The target is a DUF1905 domain-containing protein from Micrococcaceae.

Target sequence: MSESYEFRAPLWLYPGESAWHFITLPVDIADEIREESAGFRRGFGSVKVTADIAGHQWQTSIFPDTGSGSYLLPVKRAVRAAARIAAGDDVDVRLVVITT

Starting nanobody, numbered sequentially: EVQLVESGGGVVQPGGSLRLSCAASGFTSNIIFMSWVRQAPGKGPEWVSSILFVGDSKLYADSVKGRFTISRDNSKNTLYLQMNSLRPEDTALYYCAKESVSDDGDKYYSSQGTLVTVSS

Here is the predicted structure of the unmutated complex.
């Protein structure tokens, strides 16, 4: 059983060769996802999700980040281009946890 | 392609210590997250500890907090797990794994595993 999580948060750039772009989940959303995923998060510590930004859906993982107490959602270049977003923008996100 | 080779397993008495190593070779620039996973006889895989390369976050399962320490040495592309105060229930085959995220998609790799046996 999977819930849909919706939130708005800024896209930010992690400087480096990979030029990772992330959205940090709000802590309350992260707490809910942590509880939903606890029973099946045995293999890796990350949580697989289907993400949706501006109608563009893709599958990825969100990664636990102790600094924020939350998860980081990586947003690949193809999605950023399709959704016309860049670092510094506030982004509306929908996530569904993948239980299988 | 990344290849993962682990070492450091063995037999140890309760209360003892072991240090596991996992050396990564090949192209490693897209690695974002590396983990230790264990599988006890007759059971499914259990996540043990992870390190996020963004911000160097270290995470532990409740069952190992305070006893195990994850670390890495980027100059050697090596992940470590220091296991202290070992208990019989820590007996398992220990794997290291990594997750890469790129525009070409996410990739998952795991090692073959090294056996840790904790018994008197």

None of these binders has been made or tested, so every structure and binding effect is a prediction.

With I32V, F33G and V101W, the nanobody is likely a far poorer binder than the starting design. Originally, I32 rests against the target's W20, F22 and F63, F33 covers its F44–S46 loop, F63 and P64, and V101 meets its F63 and P74. The variant cannot be placed reliably on the target. Shrinking two side chains and enlarging a third may spoil the fit around the target's F63.

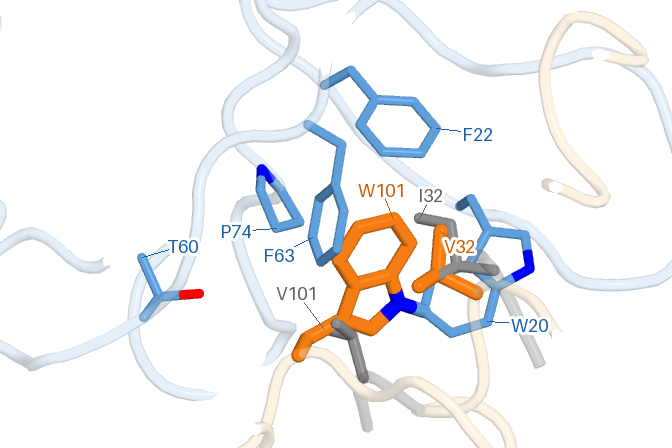
V101W and I32V near the target's W20, F22, F63 and P74, with old side chains in gray, new ones in orange and target residues in blue. Each close-up shows one of several predicted models, with close polar atoms joined by dashes; a bond that most other predictions lack is treated as absent in the text.

Following L52I, E99V and S102D, the nanobody is expected to bind much less tightly than the starting design. L52 normally touches the target's F63 and D65, E99 hydrogen-bonds to its S46 and S61, and S102 only grazes its K76. No dependable complex emerges. Valine cannot make glutamate's side-chain hydrogen bonds, although any of the three substitutions could contribute.

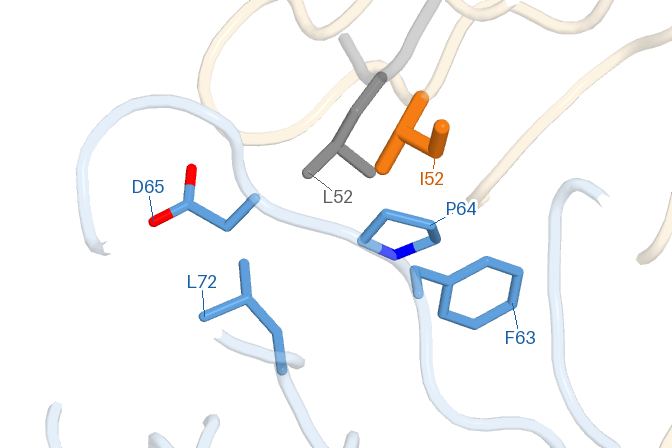
L52I beside the target's F63, P64, D65 and L72.

The Y108I variant is predicted to perform better than the starting design and becomes the best design so far. Both side chains lie against the target's F44, so the partner stays the same. A compact, branched residue may simply fit beside that ring more comfortably than tyrosine does.

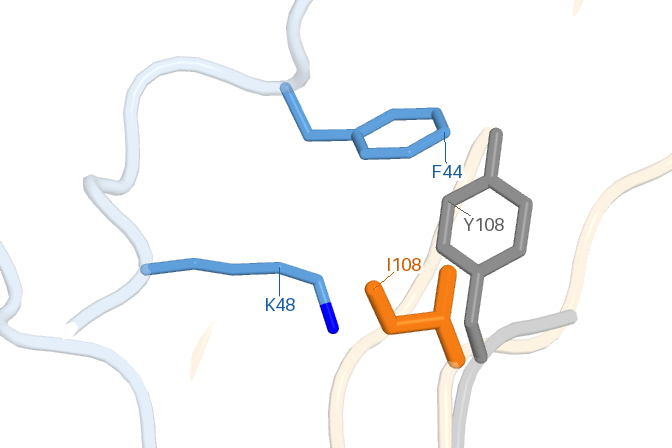
Y108I with the target's F44 and K48.

Next to the best design so far, the variant with S50Y, S57Q and D103K is predicted to bind far worse. S50 had hydrogen-bonded to the target's F44 backbone and S57 to its D65 and T66, while D103 formed a salt bridge with its R77. The new arrangement is uncertain, but larger residues could crowd both serine sites, and lysine could repel that arginine.

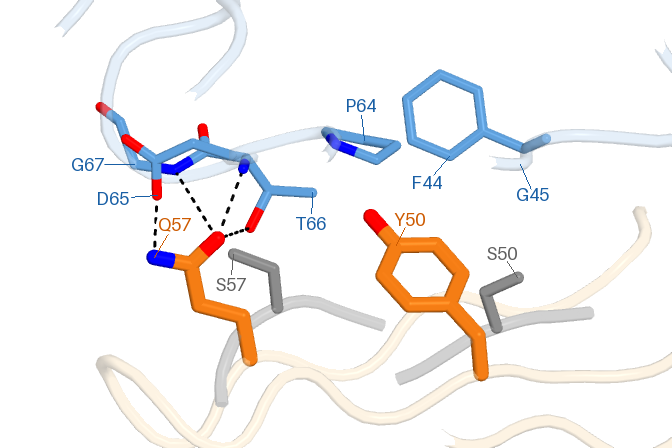
S57Q and S50Y near the target's F44, G45, D65 and T66.

The variant combining I32Q, F33I and D103Q looks like a much worse binder in the predictions, with no convincing placement on the target. Plausibly, glutamine is too polar to replace I32 against the target's W20, F22 and F63, and isoleucine cannot match F33's flat ring. Q103 also lacks the charge that paired with the target's R77.

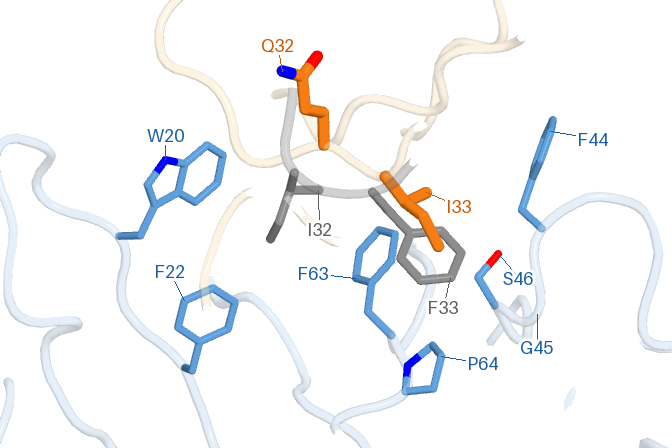
F33I and I32Q among the target's W20, F22, G45, S46, F63 and P64.

V54F likely makes a better binder, and it joins Y108I in the best design so far. Like valine, phenylalanine nestles among the target's Y14, W20, F22 and L72, and it may fill this largely aromatic patch more fully. Elsewhere, the binder's D106 gains a salt bridge with the target's K76, while some contacts lapse, including the hydrogen bond from E99 to the target's S61.

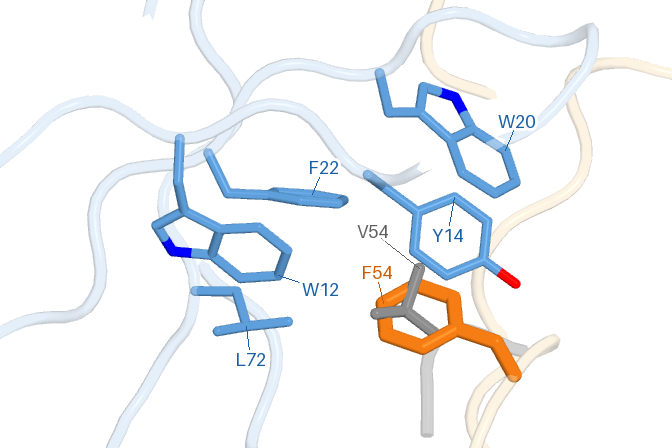
V54F with the target's W12, Y14, W20, F22 and L72.

After N30L, S57D and D103S, the predicted binding is much weaker than for the best design so far. N30 only brushed the target's W20, so the other two substitutions are easier to suspect. One puts a negative charge beside the target's D65, and the other removes the salt bridge to its R77. The modelled complex is too uncertain to confirm either idea.

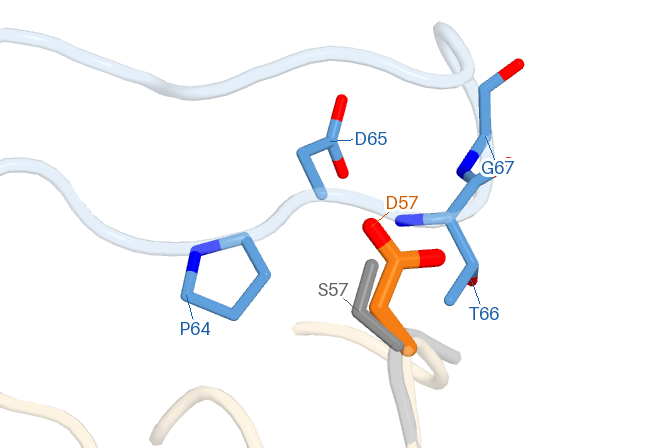
S57D, overlaid on the earlier design's pose, with the target's P64, D65, T66 and G67.

The variant with F33W, F54V and S102G is computed to perform far worse. W33 hydrogen-bonds to the target's F44 backbone but gives up packing against its F44 and S46. V54 keeps the target's Y14 and F22 while losing W20 and L72, and position 102 remains marginal. Bulky tryptophan may shift the neighboring loops, but its effect is not isolated here.

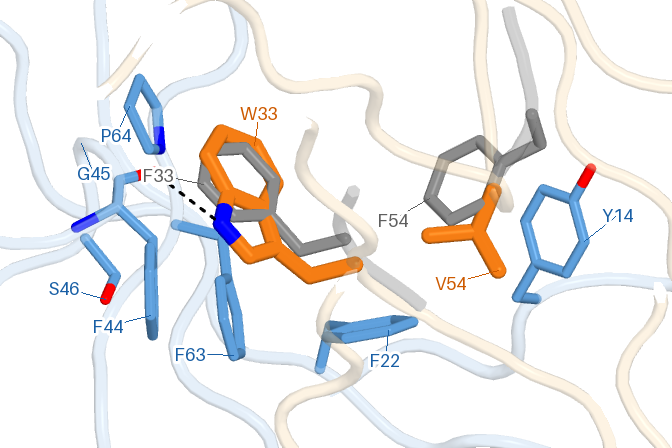
F33W and F54V near the target's Y14, F22, F44, G45, F63 and P64.

Compared with the best design so far, the G55R variant is predicted to bind worse. Glycine had no lasting contact, whereas arginine forms a salt bridge with the target's D65. Despite this and other gains, the binder's S57 stops packing against the target's D65 and T66, and its F53 leaves the target's W20. The new charge pair may not repay what it disturbs.

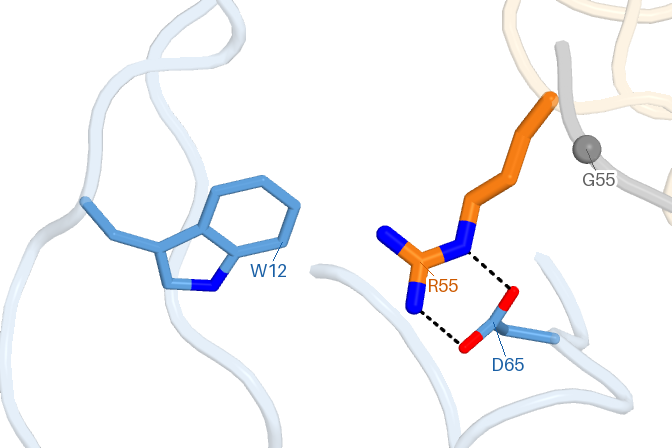
G55R with the target's W12 and D65.

The V101Y variant looks like a worse binder when modelled. Tyrosine reaches the target's W20 and hydrogen-bonds to the backbone of its V75 and K76. However, valine's contact with the target's F63 and backbone hydrogen bond to its W20 disappear, as does the salt bridge from the binder's D106. The smaller residue seems to seat this loop better.

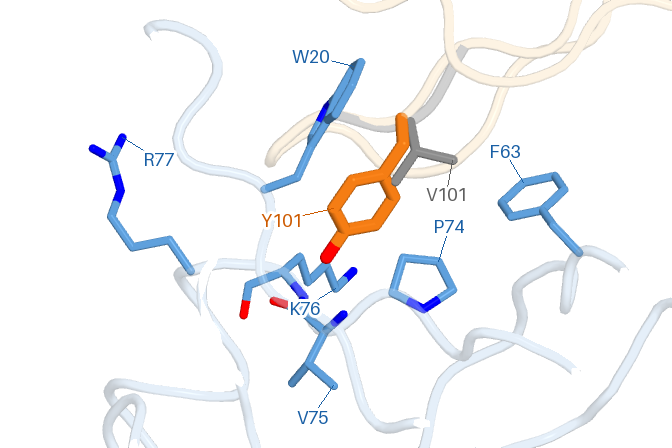
V101Y among the target's W20, F63, P74, V75 and K76.

With I108T, the binder is likely on par with the best design so far, which keeps isoleucine. Threonine still leans on the target's F44, though the salt bridge from the binder's D106 is lost. Both side chains are compact and branched, suggesting that shape matters more here than being strictly nonpolar.

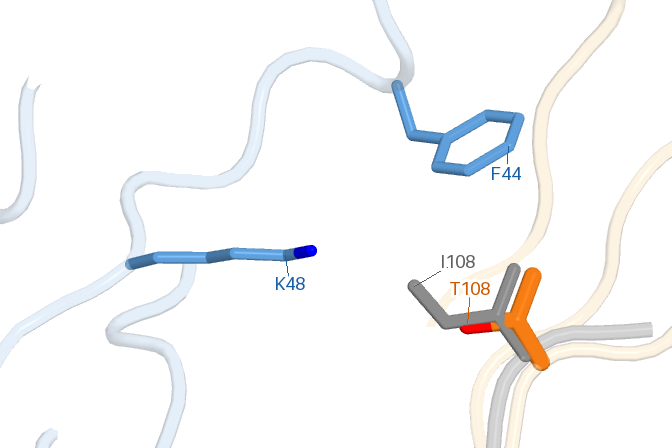
I108T beside the target's F44 and K48.

Following F54Y, the nanobody is expected to bind far less tightly. Phenylalanine touched the target's Y14, W20, F22 and L72, but tyrosine retains only Y14. The binder's F53 also loses the target's W20. The added hydroxyl is probably hard to bury in this greasy patch and displaces the ring.

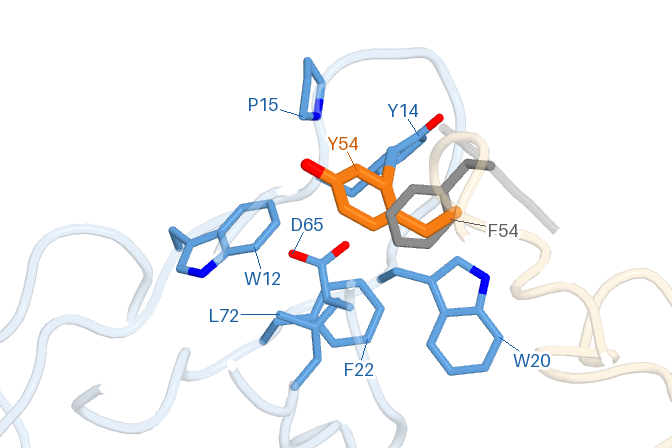
F54Y with the target's Y14, W20, F22 and L72.

The S57R variant is predicted to perform far worse than the best design so far. Serine sat closely against the target's D65 and T66 and hydrogen-bonded to both, whereas arginine yields no trustworthy complex. A positive charge might seem attractive beside aspartate, but the site apparently favors a short hydrogen-bonding side chain.

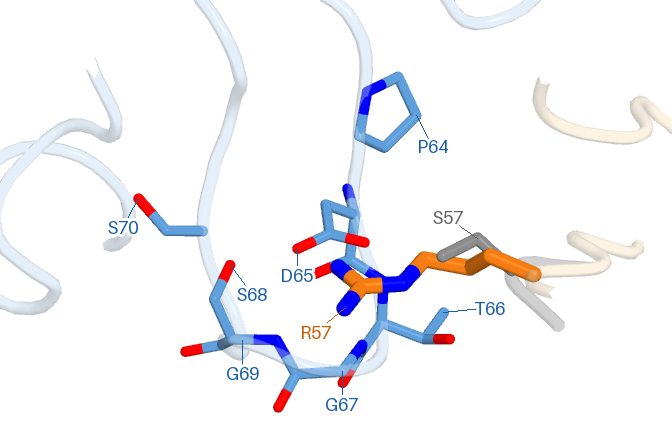
S57R, overlaid on the earlier design's pose, along the target's P64 to S70.

Next to the best design so far, the variant with S29R, S57D and S102A has weaker predicted binding. Positions 29 and 102 make little contact before or after. D57 keeps a hydrogen bond to the target's T66 and adds one to its G67 backbone, but serine's bond to its D65 gives way to neighboring negative charges. That repulsion is a plausible cause.

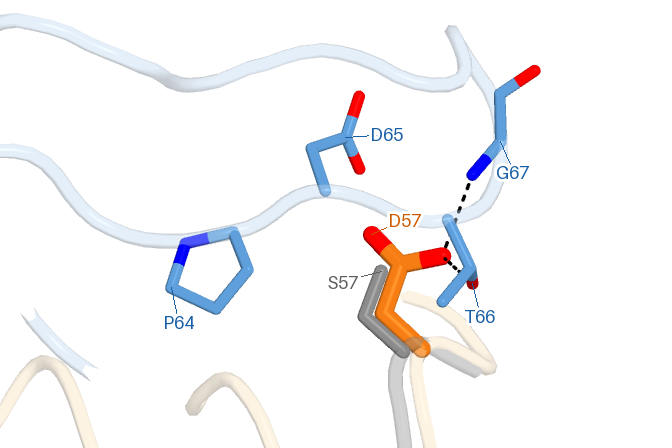
S57D beside the target's P64, D65, T66 and G67.

The variant with F53V, F54V and I108T looks like a better binder in the predictions and becomes the best design so far. All three positions keep their target partners: W20 for V53, Y14, W20, F22 and L72 for V54, and F44 for T108. The binder's L52 gains packing against the target's F63 and L72, while its S50 loses a hydrogen bond. Since phenylalanine earlier outranked valine at 54, the preferred size may depend on neighboring residues, though no single substitution can take the credit.

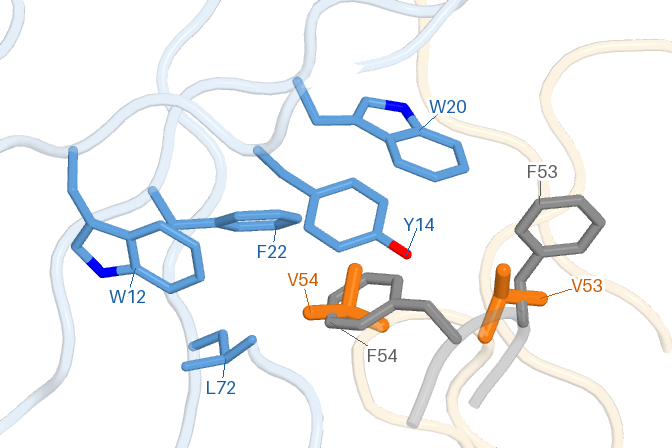
F54V and F53V near the target's Y14, W20, F22 and L72.

Together, L52N, G55R and T108V likely give a poorer binder than the best design so far. N52 trades leucine's packing against the target's F63, D65 and L72 for a hydrogen bond to its P64 backbone. R55 again pairs with the target's D65, and V108 stays on its F44. Lost nonpolar packing could explain the decline, as could G55R, which was unfavorable alone.

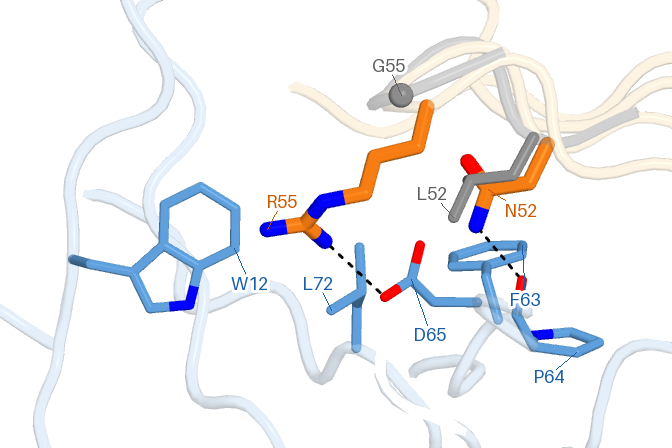
L52N and G55R with the target's F63, P64, D65 and L72.

The best design overall carries F53V and Y108T, with position 54 back at its original valine. It has a confidently modelled interface and is predicted to bind far better than the starting design.

Final sequence: EVQLVESGGGVVQPGGSLRLSCAASGFTSNIIFMSWVRQAPGKGPEWVSSILVVGDSKLYADSVKGRFTISRDNSKNTLYLQMNSLRPEDTALYYCAKESVSDDGDKTYSSQGTLVTVSS

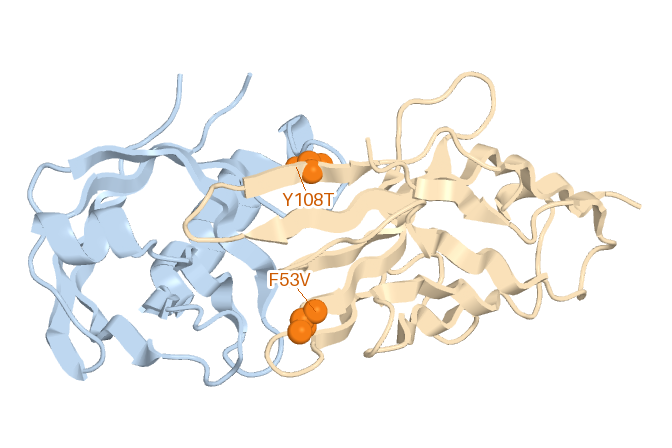
The final complex, with the target in pale blue, the binder in pale orange and the side chains from F53V and Y108T as orange spheres.

Against this target, the predictions favor well-fitted nonpolar side chains at binder positions 32, 33, 52, 53, 54 and 101, covering the target's Y14, W20, F22, F63 and L72. Position 54 accepts valine or phenylalanine depending on context, while tyrosine is disfavored there and at 101. Beside the target's F44, position 108 does better with compact isoleucine or threonine than with tyrosine.

Among the polar contacts, the predictions favor a small serine at 57 for the target's D65 and T66, and disfavor arginine at 55 or 57. The binder's E99 and D103, which meet the target's S46 and R77, also seem worth keeping, although they, like I32, F33 and L52, were only changed in combination. Above all, the predictions argue against adding a salt bridge or hydrogen bond at the cost of close packing.